# A nanobody against a DUF7000 family protein

The starting design is a nanobody whose three CDR loops lie across the strands and adjoining loops of a DUF7000 family protein from Thomasclavelia spiroformis. Every structure and outcome here is computed, and none is measured.

Target sequence: MSCTGNISFGYLDYTYFSFFNTFLRDQKLRFGVVLNHRKMQIELWLMGQNANVQKKYLEILKNSKWNSDRNKMPRYSVLEVVLENQIDFNNKKRMIENIITQALSLSQEIQQYLKRVE

Starting design: QVQLVESGGGLVQPGGSLRLSCAASGSDFDFSDMGWYRQAPGKQRELVAHIIPNGLTNYADSVKGRFTISRDNAKNTVYLQMNSLKPEDTAVYYCNESQGYPFTSSVPLLPPKTSWGQGTQVTVSS

Structure prediction before any mutation:
Amino acid sequence: MSCTGNISFGYLDYTYFSFFNTFLRDQKLRFGVVLNHRKMQIELWLMGQNANVQKKYLEILKNSKWNSDRNKMPRYSVLEVVLENQIDFNNKKRMIENIITQALSLSQEIQQYLKRVE
Amino acid sequence: QVQLVESGGGLVQPGGSLRLSCAASGSDFDFSDMGWYRQAPGKQRELVAHIIPNGLTNYADSVKGRFTISRDNAKNTVYLQMNSLKPEDTAVYYCNESQGYPFTSSVPLLPPKTSWGQGTQVTVSS
């Protein structure tokens, strides 16, 4: 069976997939690993489910180490971290494994921060 | 059980417009990523447009500026407004719902849980 319907690489402004656990879902949050096609880099985003959640967590995170240097807040995320700024199409499997490892590690750090301030 | 029902397809002349609708039932719509895909005869199904709960959208290059995806969470419905239609847009259009990757360990589940509608035919012909 072909599962070709959820991801289309190479024809989109962004290629992304999201992930979550019980804590994140209860907070109406999710992470996304995002290929930013304009910058050709891979980013970790934390995203609120709606405008109210977005506004809440932008305020909570504004002075965090991930957001402390921002003058403008992103439209669709409450936090963005660059995971990889040099995409290697010749070694995609190893790059993807490293990105997933980094994303999970950062997600844990970010979740611990959220639990401390909430 | 998630069910997705598309409507709004039909026959239209080049340059015309159509609005597709997809009504969802049995899903956690407010958490769901929604998308429109299309499949022309003899071709693979391709992504047309995608929208996540917070309103972030993504479009295939071939439809940018002509198609707009939107969602109404109160009605559990996603829409595709298709303007400036071309014969190349002729296809069966499918609604898709997905939830992303749950994780409880370092091993993501693949593929993410998804649901598909039965499709609605769009034909652009003079």

Numbering is sequential along each chain, and residues belong to the nanobody unless marked as the target's. In CDR1, D28 and D33 form salt bridges with target R25 and R30, respectively. CDR2 covers target Y16, Q49 and Y76, while CDR3 makes backbone hydrogen bonds with target S18 and F20.

## CDR2 and the CDR3 backbone pairing

N54F+G100Y is computed to be strongly unfavorable. N54 originally hydrogen-bonds to the backbone of target Q49 and Y76, and G100 grazes target S18 and F20. The variant cannot be placed reliably, so crowding by the new rings is only a possible explanation.

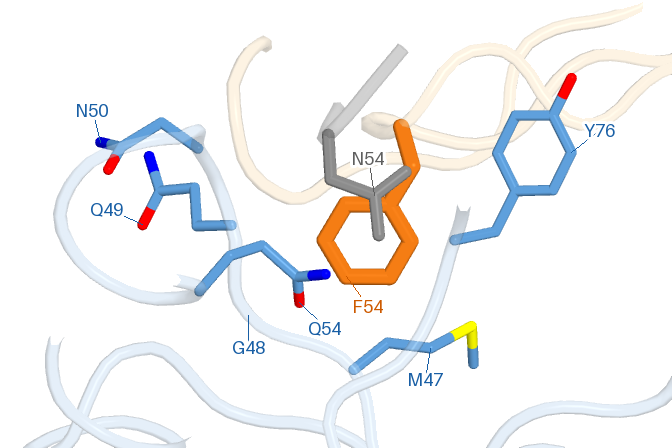
N54F near target Q49 and Y76, with the old side chain gray, the new one orange and target residues blue. Here and below, any dashes link polar atoms that lie close in one sampled model; the text goes by what most predictions agree on, which may be fewer bonds.

G55V+G100V is predicted to bind much more weakly than the start. Both glycines make only marginal contact, G55 with target Y76. No dependable binding geometry emerges with the valines, whose branching may disturb the loop conformations.

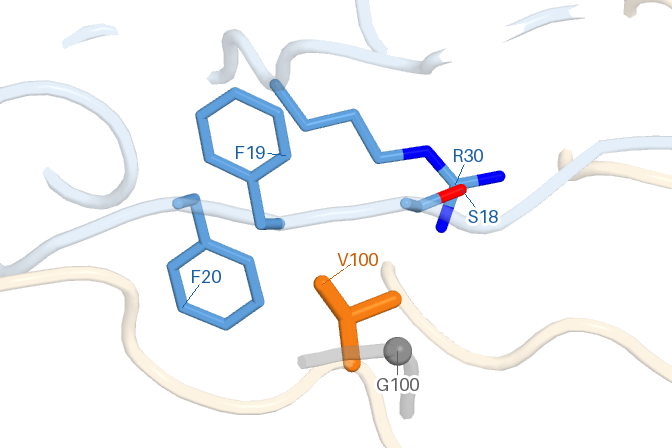
G100V beside target S18, F19, F20 and R30.

For N58K+Y101D, the computed effect is also very unfavorable. N58 rests against target L12 and Y101 against target F17 and F19, but the new contacts cannot be assigned. Aspartate plausibly suits that aromatic patch poorly. The start remains the working design.

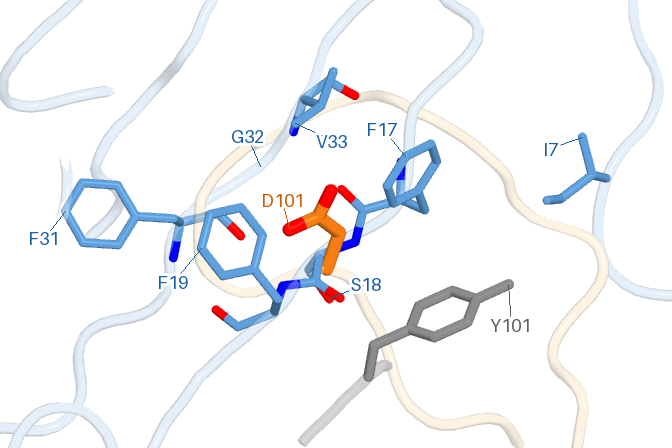
Y101D overlaid on the earlier pose, near target F17, S18 and F19.

I52V+F103V is predicted to bind more tightly and becomes the working design. V52 keeps contact with target Y16 but loses target M47. V103 gives up target N21 and L24 and its packing against target F20, yet retains the backbone bond there and contact with target F19 and L104. N54 gains a hydrogen bond to the backbone of target G48, so the smaller side chains may let the loops settle better.

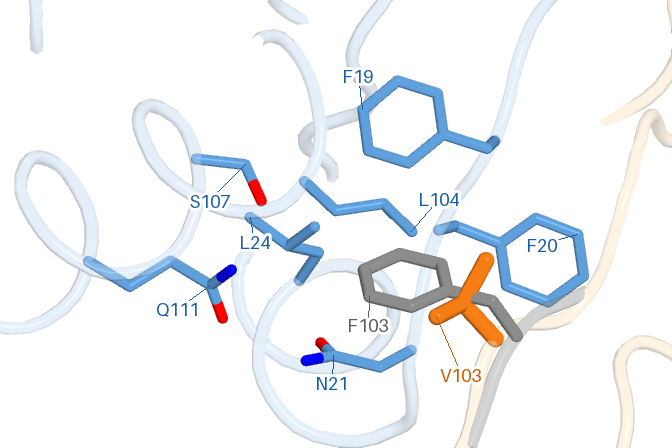
F103V among target F19, F20, N21, L24 and L104.

P102L+V103A is computed to be about neutral and is not retained. Leucine meets target F20 as proline does. A103 keeps its backbone bond but no longer reaches target F19 and L104, which L109 now covers, perhaps in compensation.

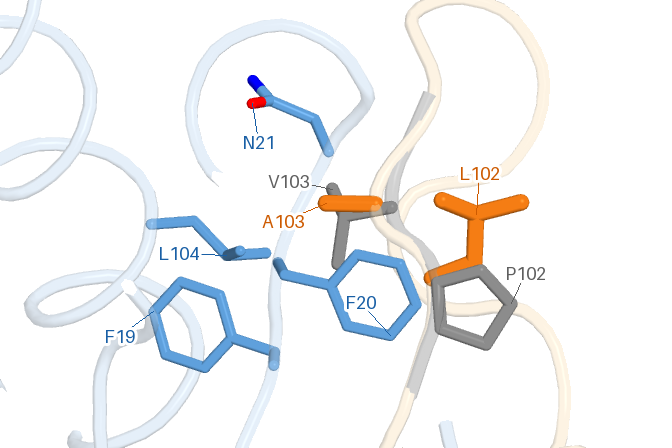
P102L+V103A near target F19, F20 and L104.

Much weaker binding is predicted for D30N+Y101P. In the working design, D30 has a backbone hydrogen bond with target Q49, while Y101 touches target C3 and F19 and pairs with the backbone of target S18 and F20. The variant's placement is uncertain, but proline lacks an amide hydrogen and could interrupt this pairing.

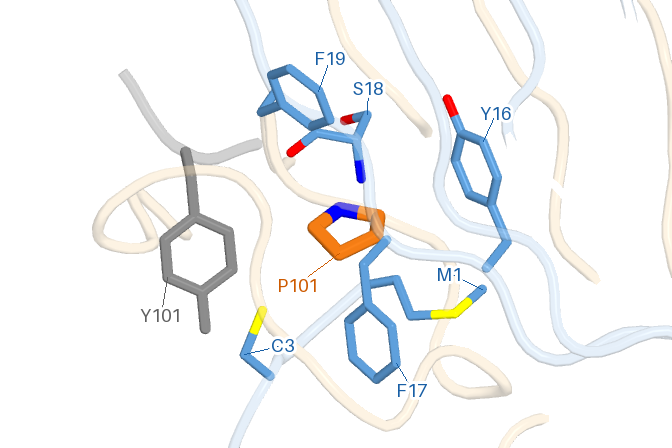
Y101P superimposed on the earlier pose, beside target C3, S18 and F19.

## Around target Y16 and the S18–F20 segment

V52M+L56I is computed to be unfavorable. The substituted positions still contact target Y16 and Y76, respectively. Between them, however, P53 leaves target Q49 and N54 loses its bonds to target G48 and Q49, suggesting that the new shapes displace the CDR2 tip.

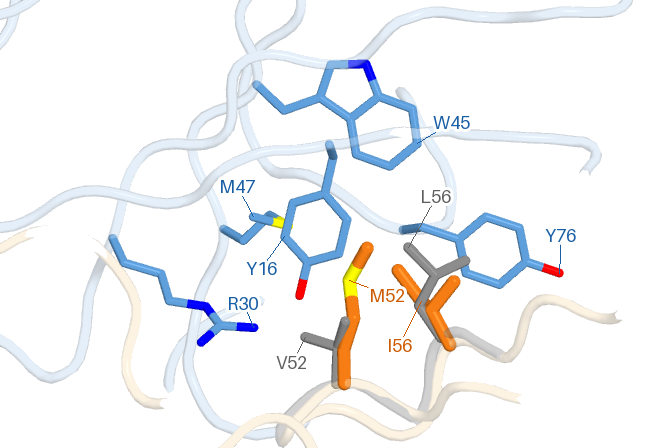
V52M+L56I with target Y16, W45, M47 and Y76.

D30Q+G100S is predicted to bind far more weakly. Q30 still hydrogen-bonds to target Q49. Where glycine makes little contact, S100 lies against target S18, F19 and F20 and bonds to target S18 and R30, while F31 loses target F20. The new bonds may not repay that loss and the burial of a hydroxyl.

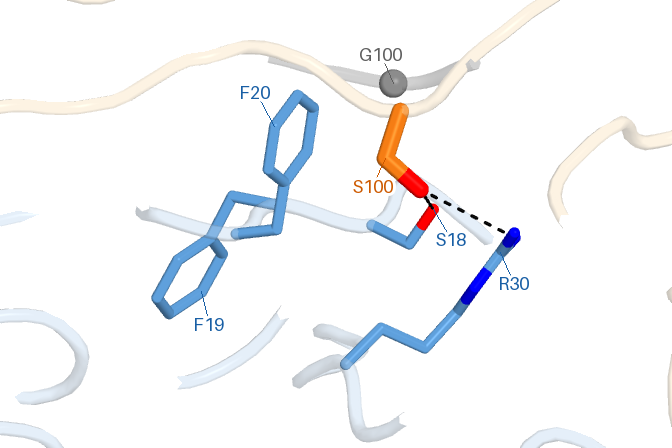
G100S next to target S18, F19, F20 and R30.

G100P+P102M is computed to be favorable, and both substitutions enter the working design. P100 fits against target S18, F19, F20 and R30, and M102 preserves the contact with target F20. The nanobody shifts, giving H50 and L56 hydrogen bonds to target Y16, while L47, P53 and D61 lose contacts with target L12, Q49 and Y11, respectively. Proline may fill space left by glycine and stiffen the loop, although neither substitution is tested alone.

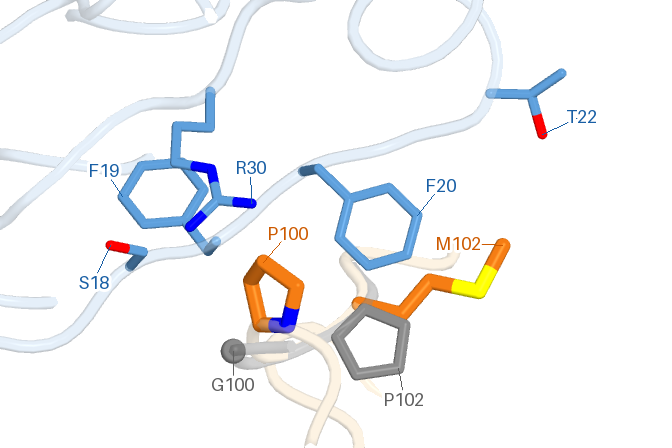
G100P+P102M beside target S18, F19, F20, T22 and R30.

With G55W+L56D, predicted binding is much weaker. W55 spreads over target Y16, W45, M47 and Y76, far beyond glycine's reach. D56 hydrogen-bonds to target Y76 and touches target L12, but lacks leucine's contacts with target Y16 and W45. As the pose moves, H50 leaves target Y16 and D30 loses its bond to target Q49, so the added packing apparently displaces more useful interactions.

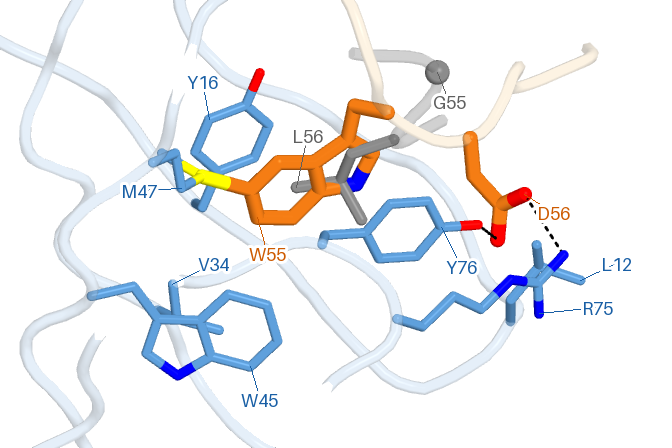
G55W+L56D among target L12, Y16, W45, M47 and Y76.

Q99E+P100I has an unfavorable computed effect. Position 99 stays at the fringe of target R25, and isoleucine meets the same target residues as proline. The contacts do not explain the difference.

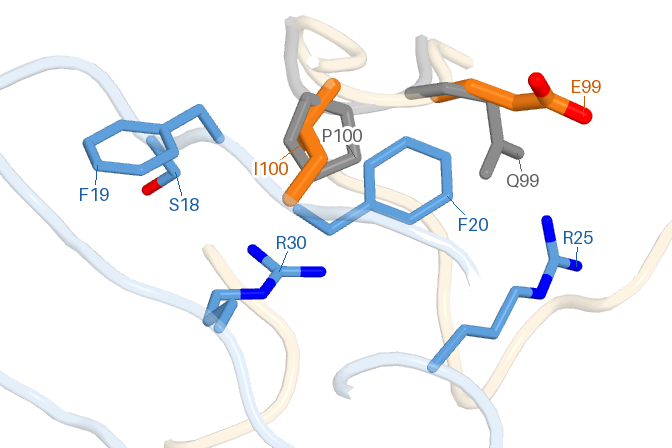
Q99E+P100I near target S18, F20, R25 and R30.

P100S+L109W is predicted to bind far more weakly. Serine replaces the proline ring with hydrogen bonds to target S18 and R30, while W109 covers target F17, F19 and I100 as leucine does. The pose shifts, removing L56's backbone bond and N58's packing at target Y16. The cost may therefore lie partly in CDR2.

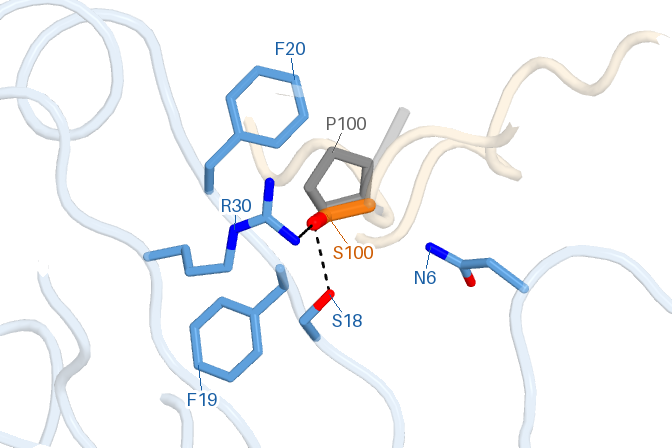
P100S with target S18, F19, F20 and R30.

## The CDR1 salt bridges and neighboring loops

D33K+Y59K is computed to be highly unfavorable. D33 normally pairs with target R30, whereas Y59 has no persistent target contact. The variant yields no reliable complex, and repulsion between K33 and the arginine is a plausible cause.

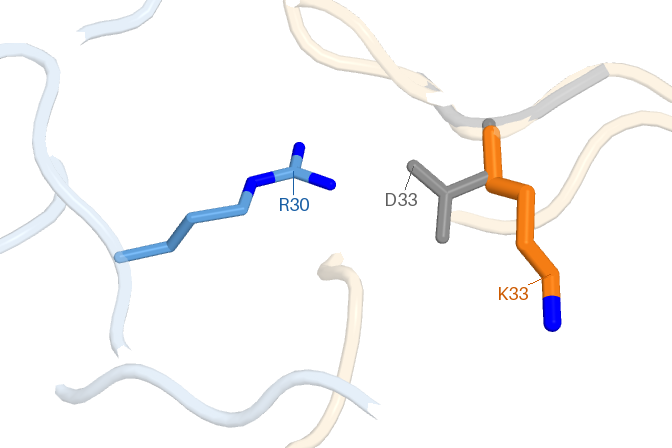
D33K placed on the earlier pose, beside target R30.

Weaker binding is predicted for D28Q+N58E. The salt bridge to target R25 becomes a hydrogen bond. E58 loses asparagine's bond to the backbone of target Y14 and its packing against target Y16, and L56's backbone bond to that same target Y16 disappears. Either substitution could be responsible.

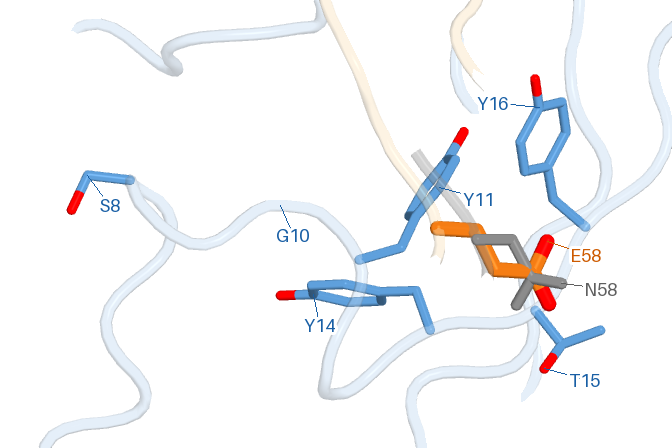
N58E near target Y14, T15 and Y16.

N54P+S106K is computed to be strongly unfavorable. P54 touches target N50, Q54 and Y76 but cannot donate asparagine's hydrogen bond to the backbone of target Y76. P53 regains target Q49, but D30 loses its bond there and L56 leaves target Y16. Position 106 has no lasting contact in either form, which suggests that the problem lies in CDR2.

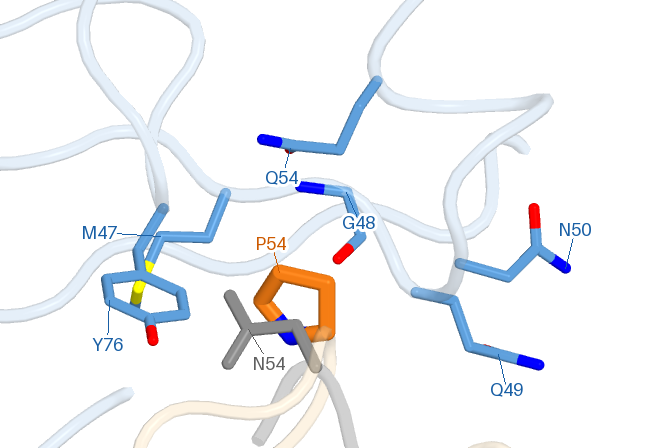
N54P beside target Q49, N50, Q54 and Y76.

N54L+L56G is predicted to bind much more weakly. It removes both the amide that bonds to target Y76 and the side chain lying against target Y16, W45 and Y76. These losses may loosen CDR2, though the variant's position is too uncertain to show it.

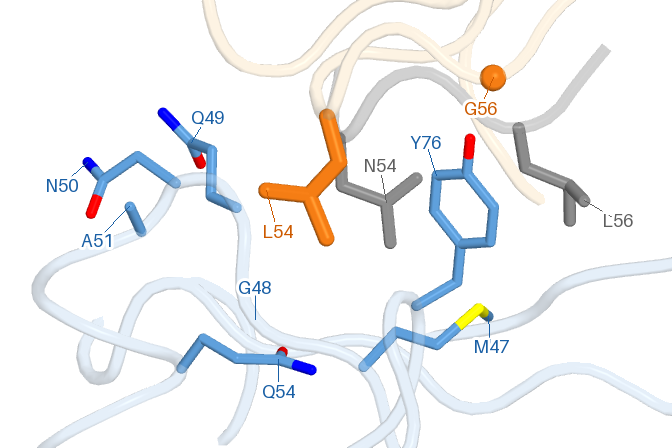
N54L+L56G near target M47, Q49 and Y76.

The computed effect of V52A+Y101N is very unfavorable. Unlike valine, A52 scarcely reaches target Y16. N101 retains the backbone pairing and contact with target F19, and adds a bond to target S18, but loses target F17. In the shifted pose, L56 and N58 also lose interactions with target Y16. Backbone pairing alone appears insufficient.

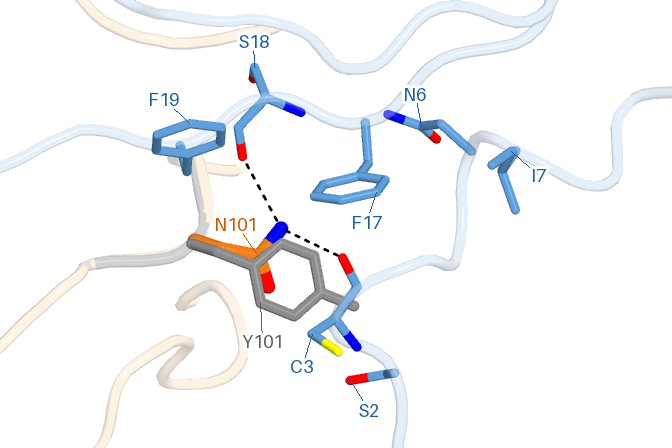
Y101N beside target F17, S18 and F19.

D28T+M102P is predicted to bind more weakly, leaving the working design unchanged. T28 only brushes target R25, without the salt bridge, while P102 still meets target F20. N58 gains target L12, but it and L56 lose packing against target Y16. Both the lost charge pair and the CDR2 rearrangement may contribute.

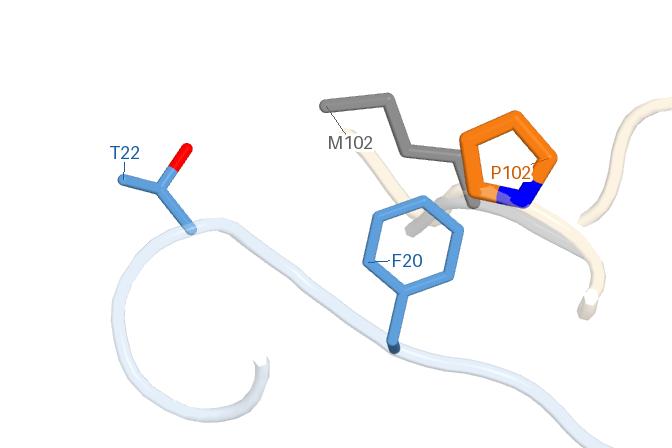
M102P next to target F20 and T22.

## The interface as a whole

The best design carries I52V+G100P+P102M+F103V. It is predicted to bind much more tightly than the start, and its interface is modelled with moderate confidence.

Final design: QVQLVESGGGLVQPGGSLRLSCAASGSDFDFSDMGWYRQAPGKQRELVAHIVPNGLTNYADSVKGRFTISRDNAKNTVYLQMNSLKPEDTAVYYCNESQPYMVTSSVPLLPPKTSWGQGTQVTVSS

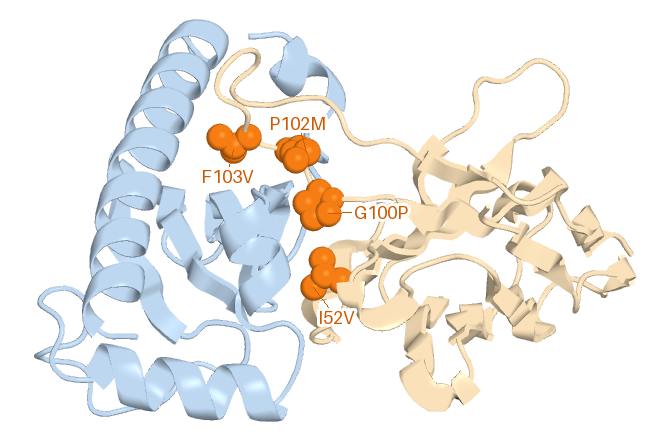
The final complex, with the target pale blue, the nanobody pale orange and side chains that differ from the start as orange spheres.

Because the substitutions come in pairs, preferences at single positions are inferences. The predictions favor a CDR3 that pairs with the backbone of target S18 and F20, with proline at 100 and an aromatic Y101 over target F17 and F19. Nonpolar M102, compact V103 and L109 complete this patch, which extends to target I100 and L104.

In CDR1, they favor acidic residues at 28 and 33, opposite target R25 and R30. In CDR2, they favor H50, V52, L56 and N58 around target Y16, with glycine at 55 and a hydrogen-bonding N54 beside target Y76.

The predictions argue against serine or bulky residues at 100, replacing the ring at 101, neutralizing or reversing the salt-bridging charges, and reshaping the CDR2 tip. Overall, they favor modest nonpolar adjustments that preserve the backbone pairing, both salt bridges and the contacts around target Y16.